Mutating a nanobody against a Rieske domain protein

The target is a Rieske domain-containing protein from Desulfobulbales: MSTKFSRRSLLAWLGGLALALPLFRFIGFKVPRKPIYIEIHKSAPTNGVIVNSNFILFDKDDSCWALSRKCTHLGCKLNYLEEMDILECPCHQSKFNSTTGAVIEGPAKKPLQFYTVEKRDNDPLYVVTI

The starting nanobody, numbered sequentially along its chain: EVQLVESGGGLVQAGGSLRLSCVASGIISSLHALAWYRQPPGNERDWVATIFGKRKVYADSVKGRFTVSRDNAKNTLYLQMNSLEPEDTATYYCWDQNNGIWGQGTLVTVSS

Folding the sequences together gives this model.
């Protein structure tokens, strides 16, 4: 008993794969996720920085924004270095711009996730969209 | 569902100017960080400029020569490139940093 694949059977599998590949691309198409809103019930201190477990919020020069604390190299939690005005990973010393999250120094190669911040007159004083 | 499409790339002589456009297929908040990156041949993507709200931030290598801007009514991000040098040769990408969405890129070639 032999179960050899013929040229026609191989071509049928290749044809089936060619039809399935676009469908897998559509199945893998990113569905927009529902935004998560994080309420901040306190004002920023004089340095304009609020450190949360997941992000660092900046309220400076009439602008508000937040950057993820997750290093894009291996996921270590970033620290804000106020004197240098950068974010630094304690694991491998990657450095990131505190305004844009752009990489200043590797080994990280990708910028930080950016979060918008709505500053409000009444509590919650900030709403961060993740 | 939002897609970003760059245009305006091409061949230009050193010292010349070029304006890149990036059109979004849907509305993107003016508070999103929108950025231009560039990838020189055989190299990794390098950050060029970012705009969010009223803030504009530039890489040192393009400061004074490039200007990023945004037209919210047209859902369009622009990069005005002046005083182009051969080292500016790259594929230029626009990027919505909040959503992690990249455009397809537009090639800019600066000949000496």
């Amino acid at each position: 008993m032999s179960t050899k694949f013929s040229r026609r059977s191989l071509l049928a599998w290749l044809g089936g794969l060619a039809l399935a590949l676009p469908l897998f691309r559509f199945i893998g198409f990113k569905v927009p996720r529902k935004p998560i809103y994080i309420e901040i019930h306190k004002s920023a201190p004089t340095n304009g920085v609020i450190v949360n477990s997941n992000f660092i919020l900046f309220d400076k020069d009439d602008s508000c924004w937040a950057l993820s604390r997750k290093c894009t190299h291996l996921g270590c939690k970033l620290n804000y270095l106020e004197e240098m005005d950068i974010l630094e990973c304690p694991c491998h010393q990657s450095k990131f711009n505190s305004t844009t999250g752009a990489v200043i120094e590797g080994p990280a190669k990708k910028p930080l996730q950016f979060y918008t911040v709505e500053k409000r007159d009444n509590d919650p004083l900030y709403v961060v969209t993740i | 569902e939002v897609q970003l499409v760059e245009s305006g790339g091409g061949l230009v002589q050193a010292g010349g100017s070029l304006r890149l456009s990036c059109v979004a297929s849907g509305i993107i908040s003016s508070l999103h960080a929108l950025a231009w990156y560039r990838q020189p041949p055989g190299n990794e993507r390098d950050w060029v400029a970012t705009i969010f709200g009223k803030r504009k931030v530039y890489a040192d290598s393009v400061k004074g020569r490039f200007t990023v801007s945004r037209d919210n009514a047209k859902n369009t991000l622009y990069l005005q490139m002046n005083s182009l040098e051969p080292e500016d040769t790259a594929t230029y990408y626009c990027w919505d940093q909040n959503n992690g969405i990249w455009g397809q890129g537009t090639l800019v070639t600066v000949s000496s």

All structures and outcomes here are computed predictions, with no experimental confirmation.

Problem: The binder's N98 rests against the target's F114 and hydrogen-bonds to its backbone, while its own backbone bonds to target Q113. Does N98Y retain, exceed or fall short of the predicted binding of the parent, the best design so far?

Solution: It falls far short. Y98 keeps only the bond to Q113, which suggests that a bulky ring cannot stand in for the small amide.

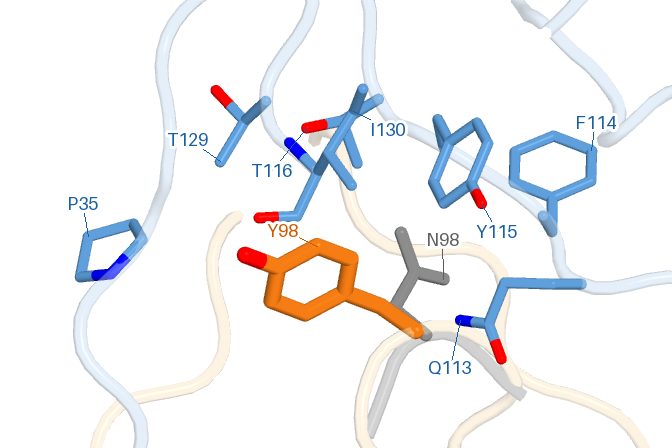
N98Y, with the old side chain gray, the new one orange, and target residues including Q113, F114 and T116 blue. Each close-up shows one of several predicted models, with close polar atoms joined by dashes; the text goes by what most predictions agree on, which may be fewer bonds.

Problem: Binder Q97 touches target F114 and hydrogen-bonds with T100, L112 and Q113. Imagine a variant differing only by Q97D. How would its affinity compare?

Solution: Predicted affinity is much lower, and no reliable pose emerges. Aspartate is shorter and cannot donate glutamine's hydrogen bonds, and its charge may be unwelcome beside the target's backbone.

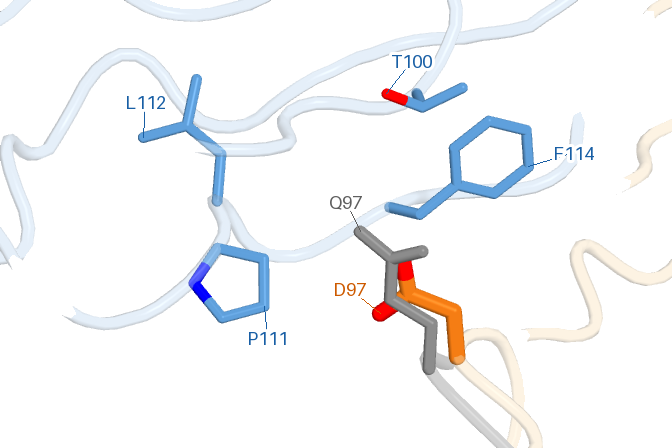
Q97D beside target T100, P111, L112 and F114.

Problem: Binder T50 touches target T100, binder F52 lies against W65, T99 and F114, and binder R55 meets S63 and W65 while forming a salt bridge with D61. What would you expect from T50S+F52I+R55G?

Solution: Expect much weaker binding. The variant cannot be placed with confidence. Shrinking three CDR2 side chains probably removes too much contact surface, though their effects cannot be separated.

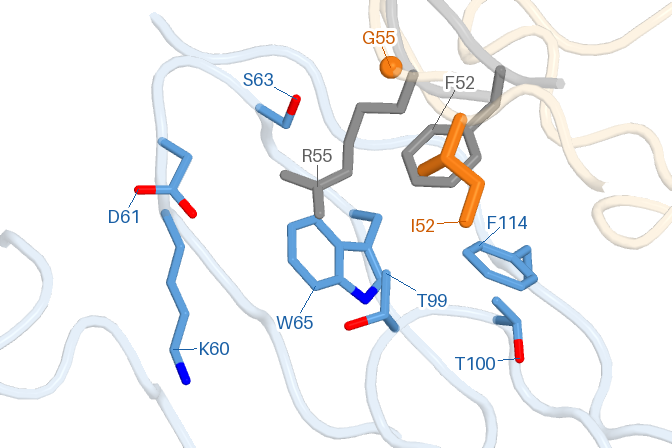
F52I+R55G near target D61, S63, W65, T99 and F114.

Problem: G100, in the binder's CDR3, has no consistent contact with the target. Does G100N improve predicted binding?

Solution: Yes, and it joins the parent. N100 makes no lasting contact either, so contacts do not explain the gain. Replacing a flexible glycine might steady the loop.

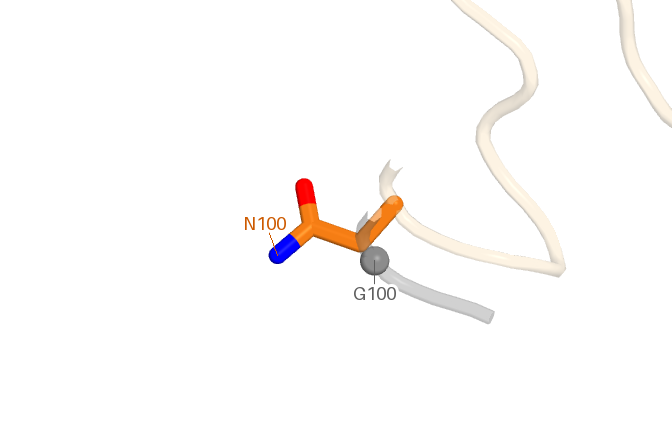
G100N, with no target residue close enough to draw.

Problem: S29, in the binder's CDR1, also lacks a regular partner on the target. How does S29P compare with the parent in predicted affinity?

Solution: It outperforms the parent and is carried forward. Again no contact appears. Proline restricts the backbone and may hold CDR1 in a useful shape.

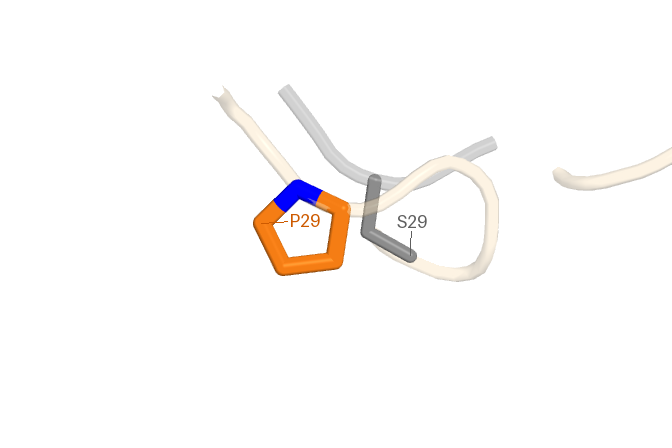
S29P, with no target residue within drawing range.

Problem: Binder F52 and R55 both lean on target W65, R55 pairs with target D61, and binder V57 touches T99 and T100. True or false: with F52S+R55Y+V57E, the nanobody is predicted to bind less well than the parent.

Solution: True, by a wide margin, and its pose becomes uncertain. Losing the phenyl ring, losing the positive charge and adding an acid could each contribute.

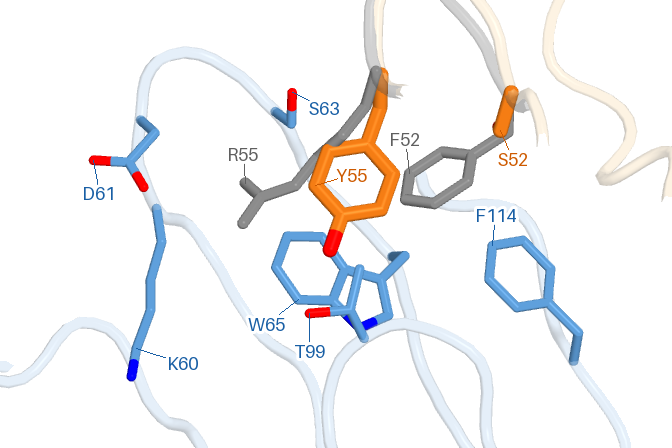
F52S+R55Y laid onto the parent's pose, near target D61, W65, T99 and F114.

Problem: Binder H32 only grazes target T116. Does H32N retain, exceed or fall short of the parent's predicted binding?

Solution: It roughly retains it, and the parent stays as it is. N32 brushes T116 just as lightly, so the histidine ring seems to add little.

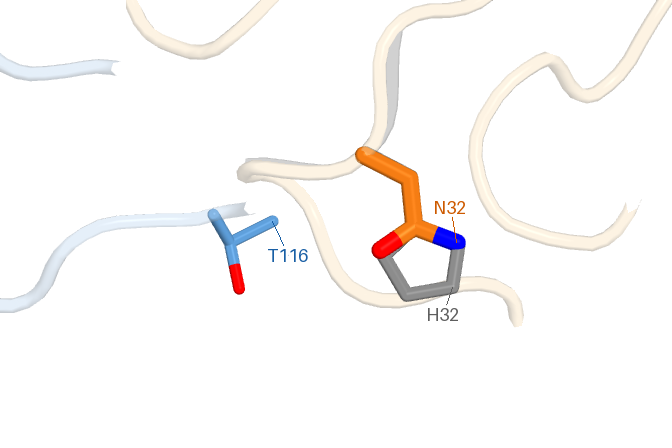
H32N beside target T116.

Problem: Binder F52 sits among target W65, T99 and F114. Imagine changing nothing but F52V. How would affinity compare?

Solution: It is predicted to be far lower. V52 reaches only F114, and binder N98 loses its bond to that residue's backbone. In this parent, the ring seems both to fill space and to help seat CDR3.

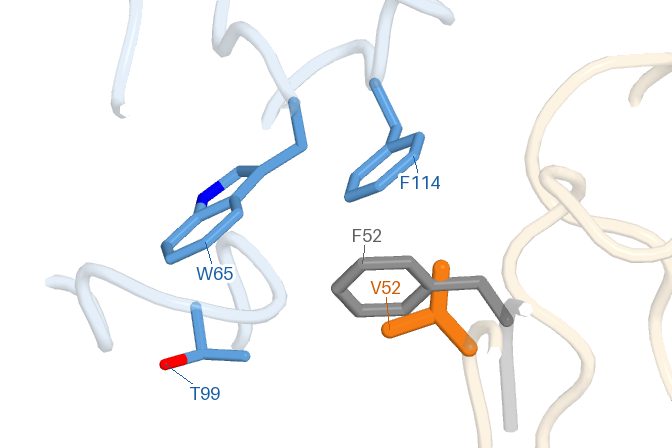
F52V among target W65, T99 and F114.

Problem: F52L puts leucine in place of the same ring, against target W65, T99 and F114. What would you expect?

Solution: Expect weaker binding, though the drop is smaller than with valine. L52 keeps W65 and F114 but misses T99, while binder Q97 and N98 lose their bonds to the backbones of target L112 and F114. Leucine's extra reach probably replaces part of the ring's packing.

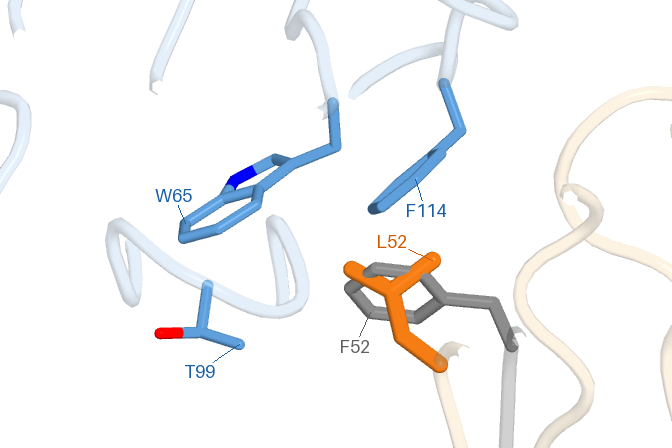
F52L among target W65, T99 and F114.

Problem: Binder N98 hydrogen-bonds with target Q113 and F114. Is N98M an improvement in predicted binding?

Solution: No, it is a large regression. M98 merely skims both residues. Methionine is flexible but has no amide, so the loss likely reflects missing hydrogen bonds as well as size.

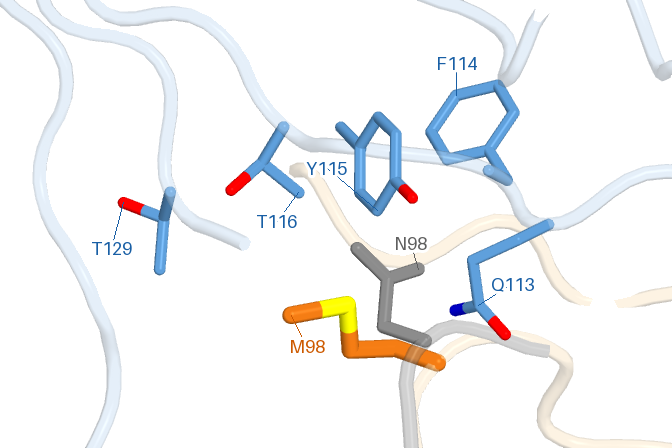
N98M near target Q113, F114 and T116.

Problem: F52Q swaps the binder's ring against target W65, T99 and F114 for a polar amide. How does its predicted affinity compare with the parent's?

Solution: It falls well short. Q52 trades that packing for a hydrogen bond to the backbone of target C64. Binder N98 gains a bond to target T116, but the bonds to the L112 and F114 backbones disappear. The new polar contacts apparently cannot repay those losses.

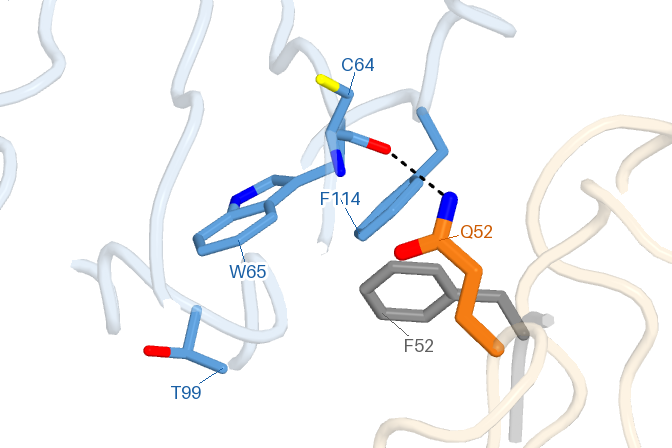
F52Q near target C64, W65, T99 and F114.

Problem: Binder T50 rests on target T100. True or false: T50Y weakens predicted binding.

Solution: True, severely. Y50 still touches T100, but binder W47 loses that residue and binder V57 loses target T99. The large ring plausibly wedges its neighbors away.

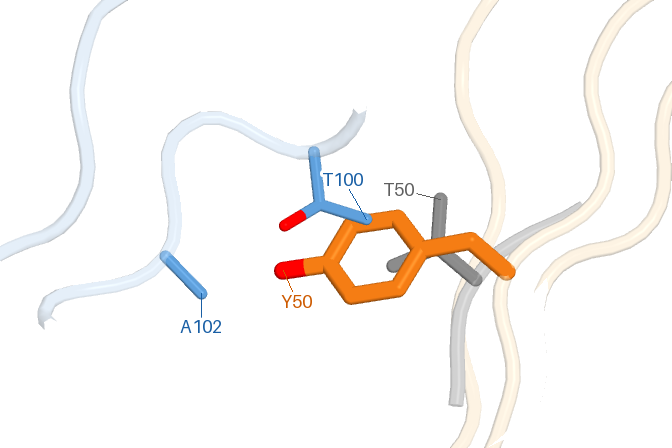
T50Y beside target T100 and A102.

Problem: Binder V57 lies against target T99 and T100. Does V57S retain, exceed or fall short of the parent's modelled binding?

Solution: It falls far short. S57 hardly reaches T100, and binder W47 and F52 lose T100 and T99, respectively. Binder N98 also exchanges its bond to target F114 for one to T116. Valine's methyl groups probably support packing across the two threonines.

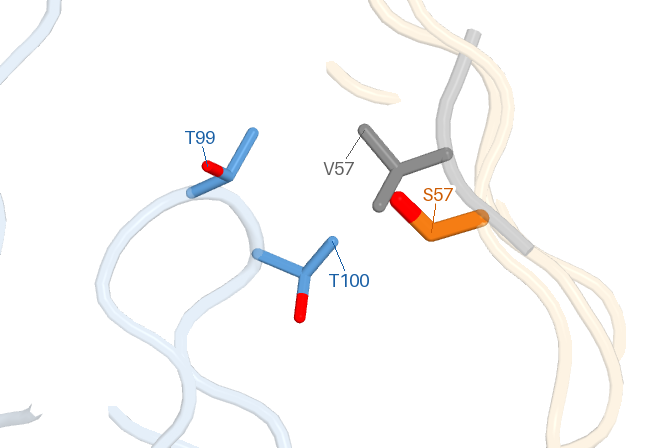
V57S beside target T99 and T100.

Problem: Binder A33 touches target F114, binder T50 touches T100, and binder F52 meets W65, T99 and F114. Imagine a variant with A33I+T50V+F52Y. How would its affinity compare?

Solution: Computed affinity is much lower, with no dependable pose. Added bulk around F114 may crowd the interface, but no single mutation can be blamed.

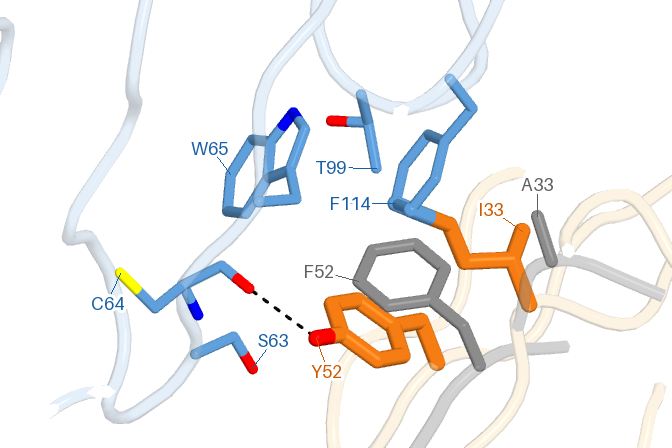
A33I+F52Y near target W65, T99 and F114.

Problem: N98F places a nonpolar ring where the binder's asparagine bonds to target Q113 and F114. What would you expect?

Solution: Expect far weaker binding. F98 loses both bonds and settles against target T116 and T129. As with tyrosine and methionine, a larger, greasier side chain seems a poor partner for the target's backbone.

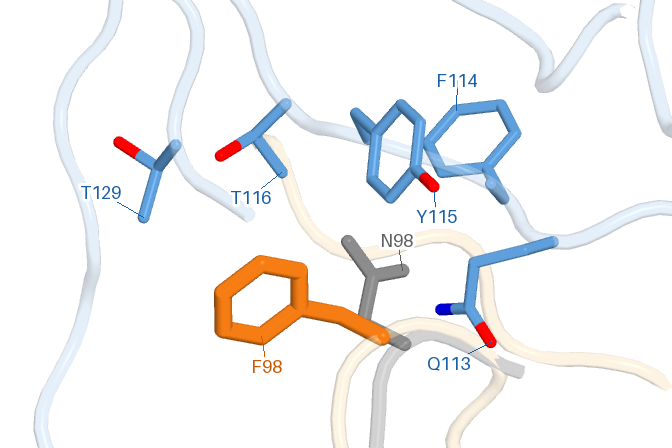
N98F near target Q113, F114, T116 and T129.

Problem: F52I puts a branched side chain where the binder's ring meets target W65, T99 and F114. Does it improve predicted binding?

Solution: No, it is a major step back. Like valine, I52 touches only F114, and binder N98 loses its bond to that backbone, this time gaining one to target T116. Branching close to the backbone may keep both substitutes from reaching W65 in this parent.

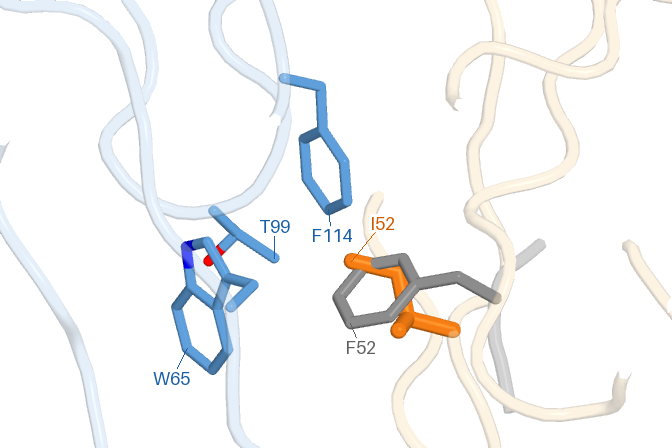
F52I among target W65, T99 and F114.

Problem: Binder H32 grazes target T116, binder Q97 touches F114 and bonds to the T100 and L112 backbones, and binder N99 has no stable contact. How does H32N+Q97G+N99R compare with the parent in predicted affinity?

Solution: It outperforms the parent, and all three mutations are kept. G97 forms a backbone-to-backbone hydrogen bond with target F114, while N32 and R99 only brush T116 and Q113. Binder Y37 now reaches target P111, and binder W95 adds L112 and F114. In exchange, binder F52 loses F114, binder V57 loses T99, and binder N98 loses its bond to F114.

Glycine may let CDR3 lie closer to the target's strand, which aspartate would not allow. H32N alone is neutral, but no variant isolates Q97G or N99R, so the credit stays with the group.

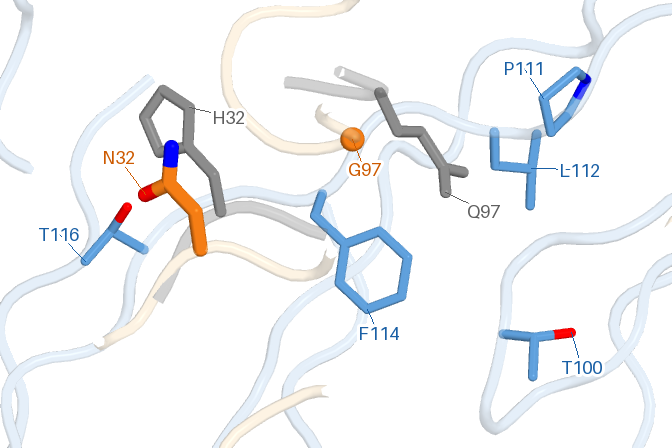
H32N+Q97G near target T100, P111, L112, F114 and T116.

Problem: Binder L31 rests on target T116, binder F52 now meets just W65 and T99, and binder K56 has no regular contact. True or false: L31T+F52V+K56T is predicted to bind less well than the parent.

Solution: False; predicted binding is about the same, and the parent stays. T31 barely reaches T116, V52 keeps W65, and T56 remains without a partner. The reworked CDR3 may reduce reliance on the ring at 52, or the other two mutations may compensate.

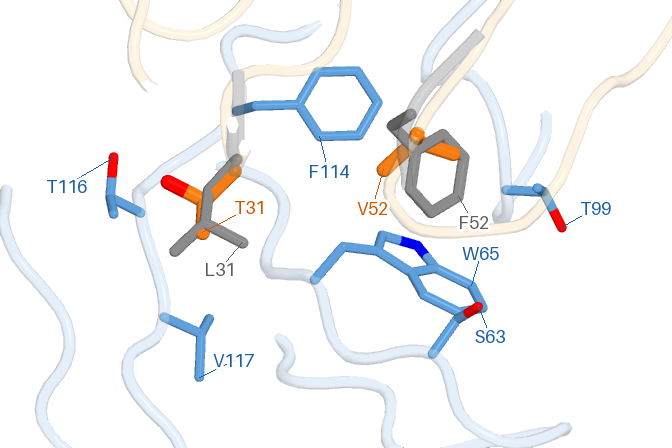
L31T+F52V near target W65, T99, F114 and T116.

The best design carries S29P+H32N+Q97G+N99R+G100N, has a confidently modelled interface, and is predicted to bind far better than the start: EVQLVESGGGLVQAGGSLRLSCVASGIIPSLNALAWYRQPPGNERDWVATIFGKRKVYADSVKGRFTVSRDNAKNTLYLQMNSLEPEDTATYYCWDGNRNIWGQGTLVTVSS

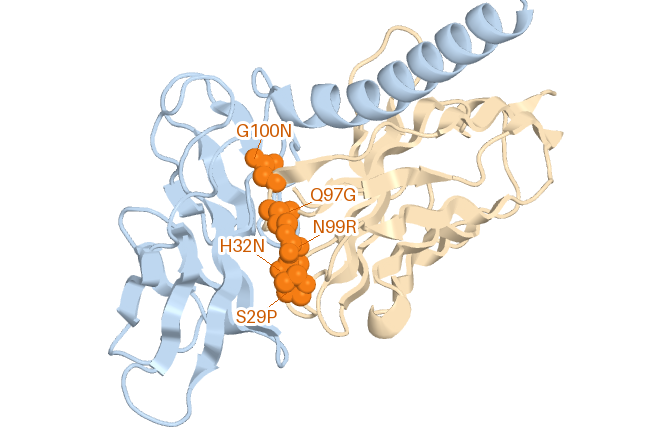
The final complex, with the target pale blue, the binder pale orange, and side chains that differ from the start as orange spheres.

The predictions favor a binder that fits closely along the target from P111 to T116. In the best design, the binder's aromatic Y37, W95 and W102 gather on target P111, and binder N100 now touches Q113. Glycine at 97, favored as part of a group, bonds backbone to backbone with target F114. Asparagine at 98 bonds to Q113 and T116 and is strongly preferred over tyrosine, methionine or phenylalanine. Away from the contacts, proline is favored at 29.

Against target W65, T99 and T100, the predictions favor a compact threonine at binder position 50, a nonpolar valine at 57 and phenylalanine at 52, although the need for that ring depends on the surrounding sequence. They argue against a bulky ring at 50, glutamine at 52, serine at 57 and aspartate at 97.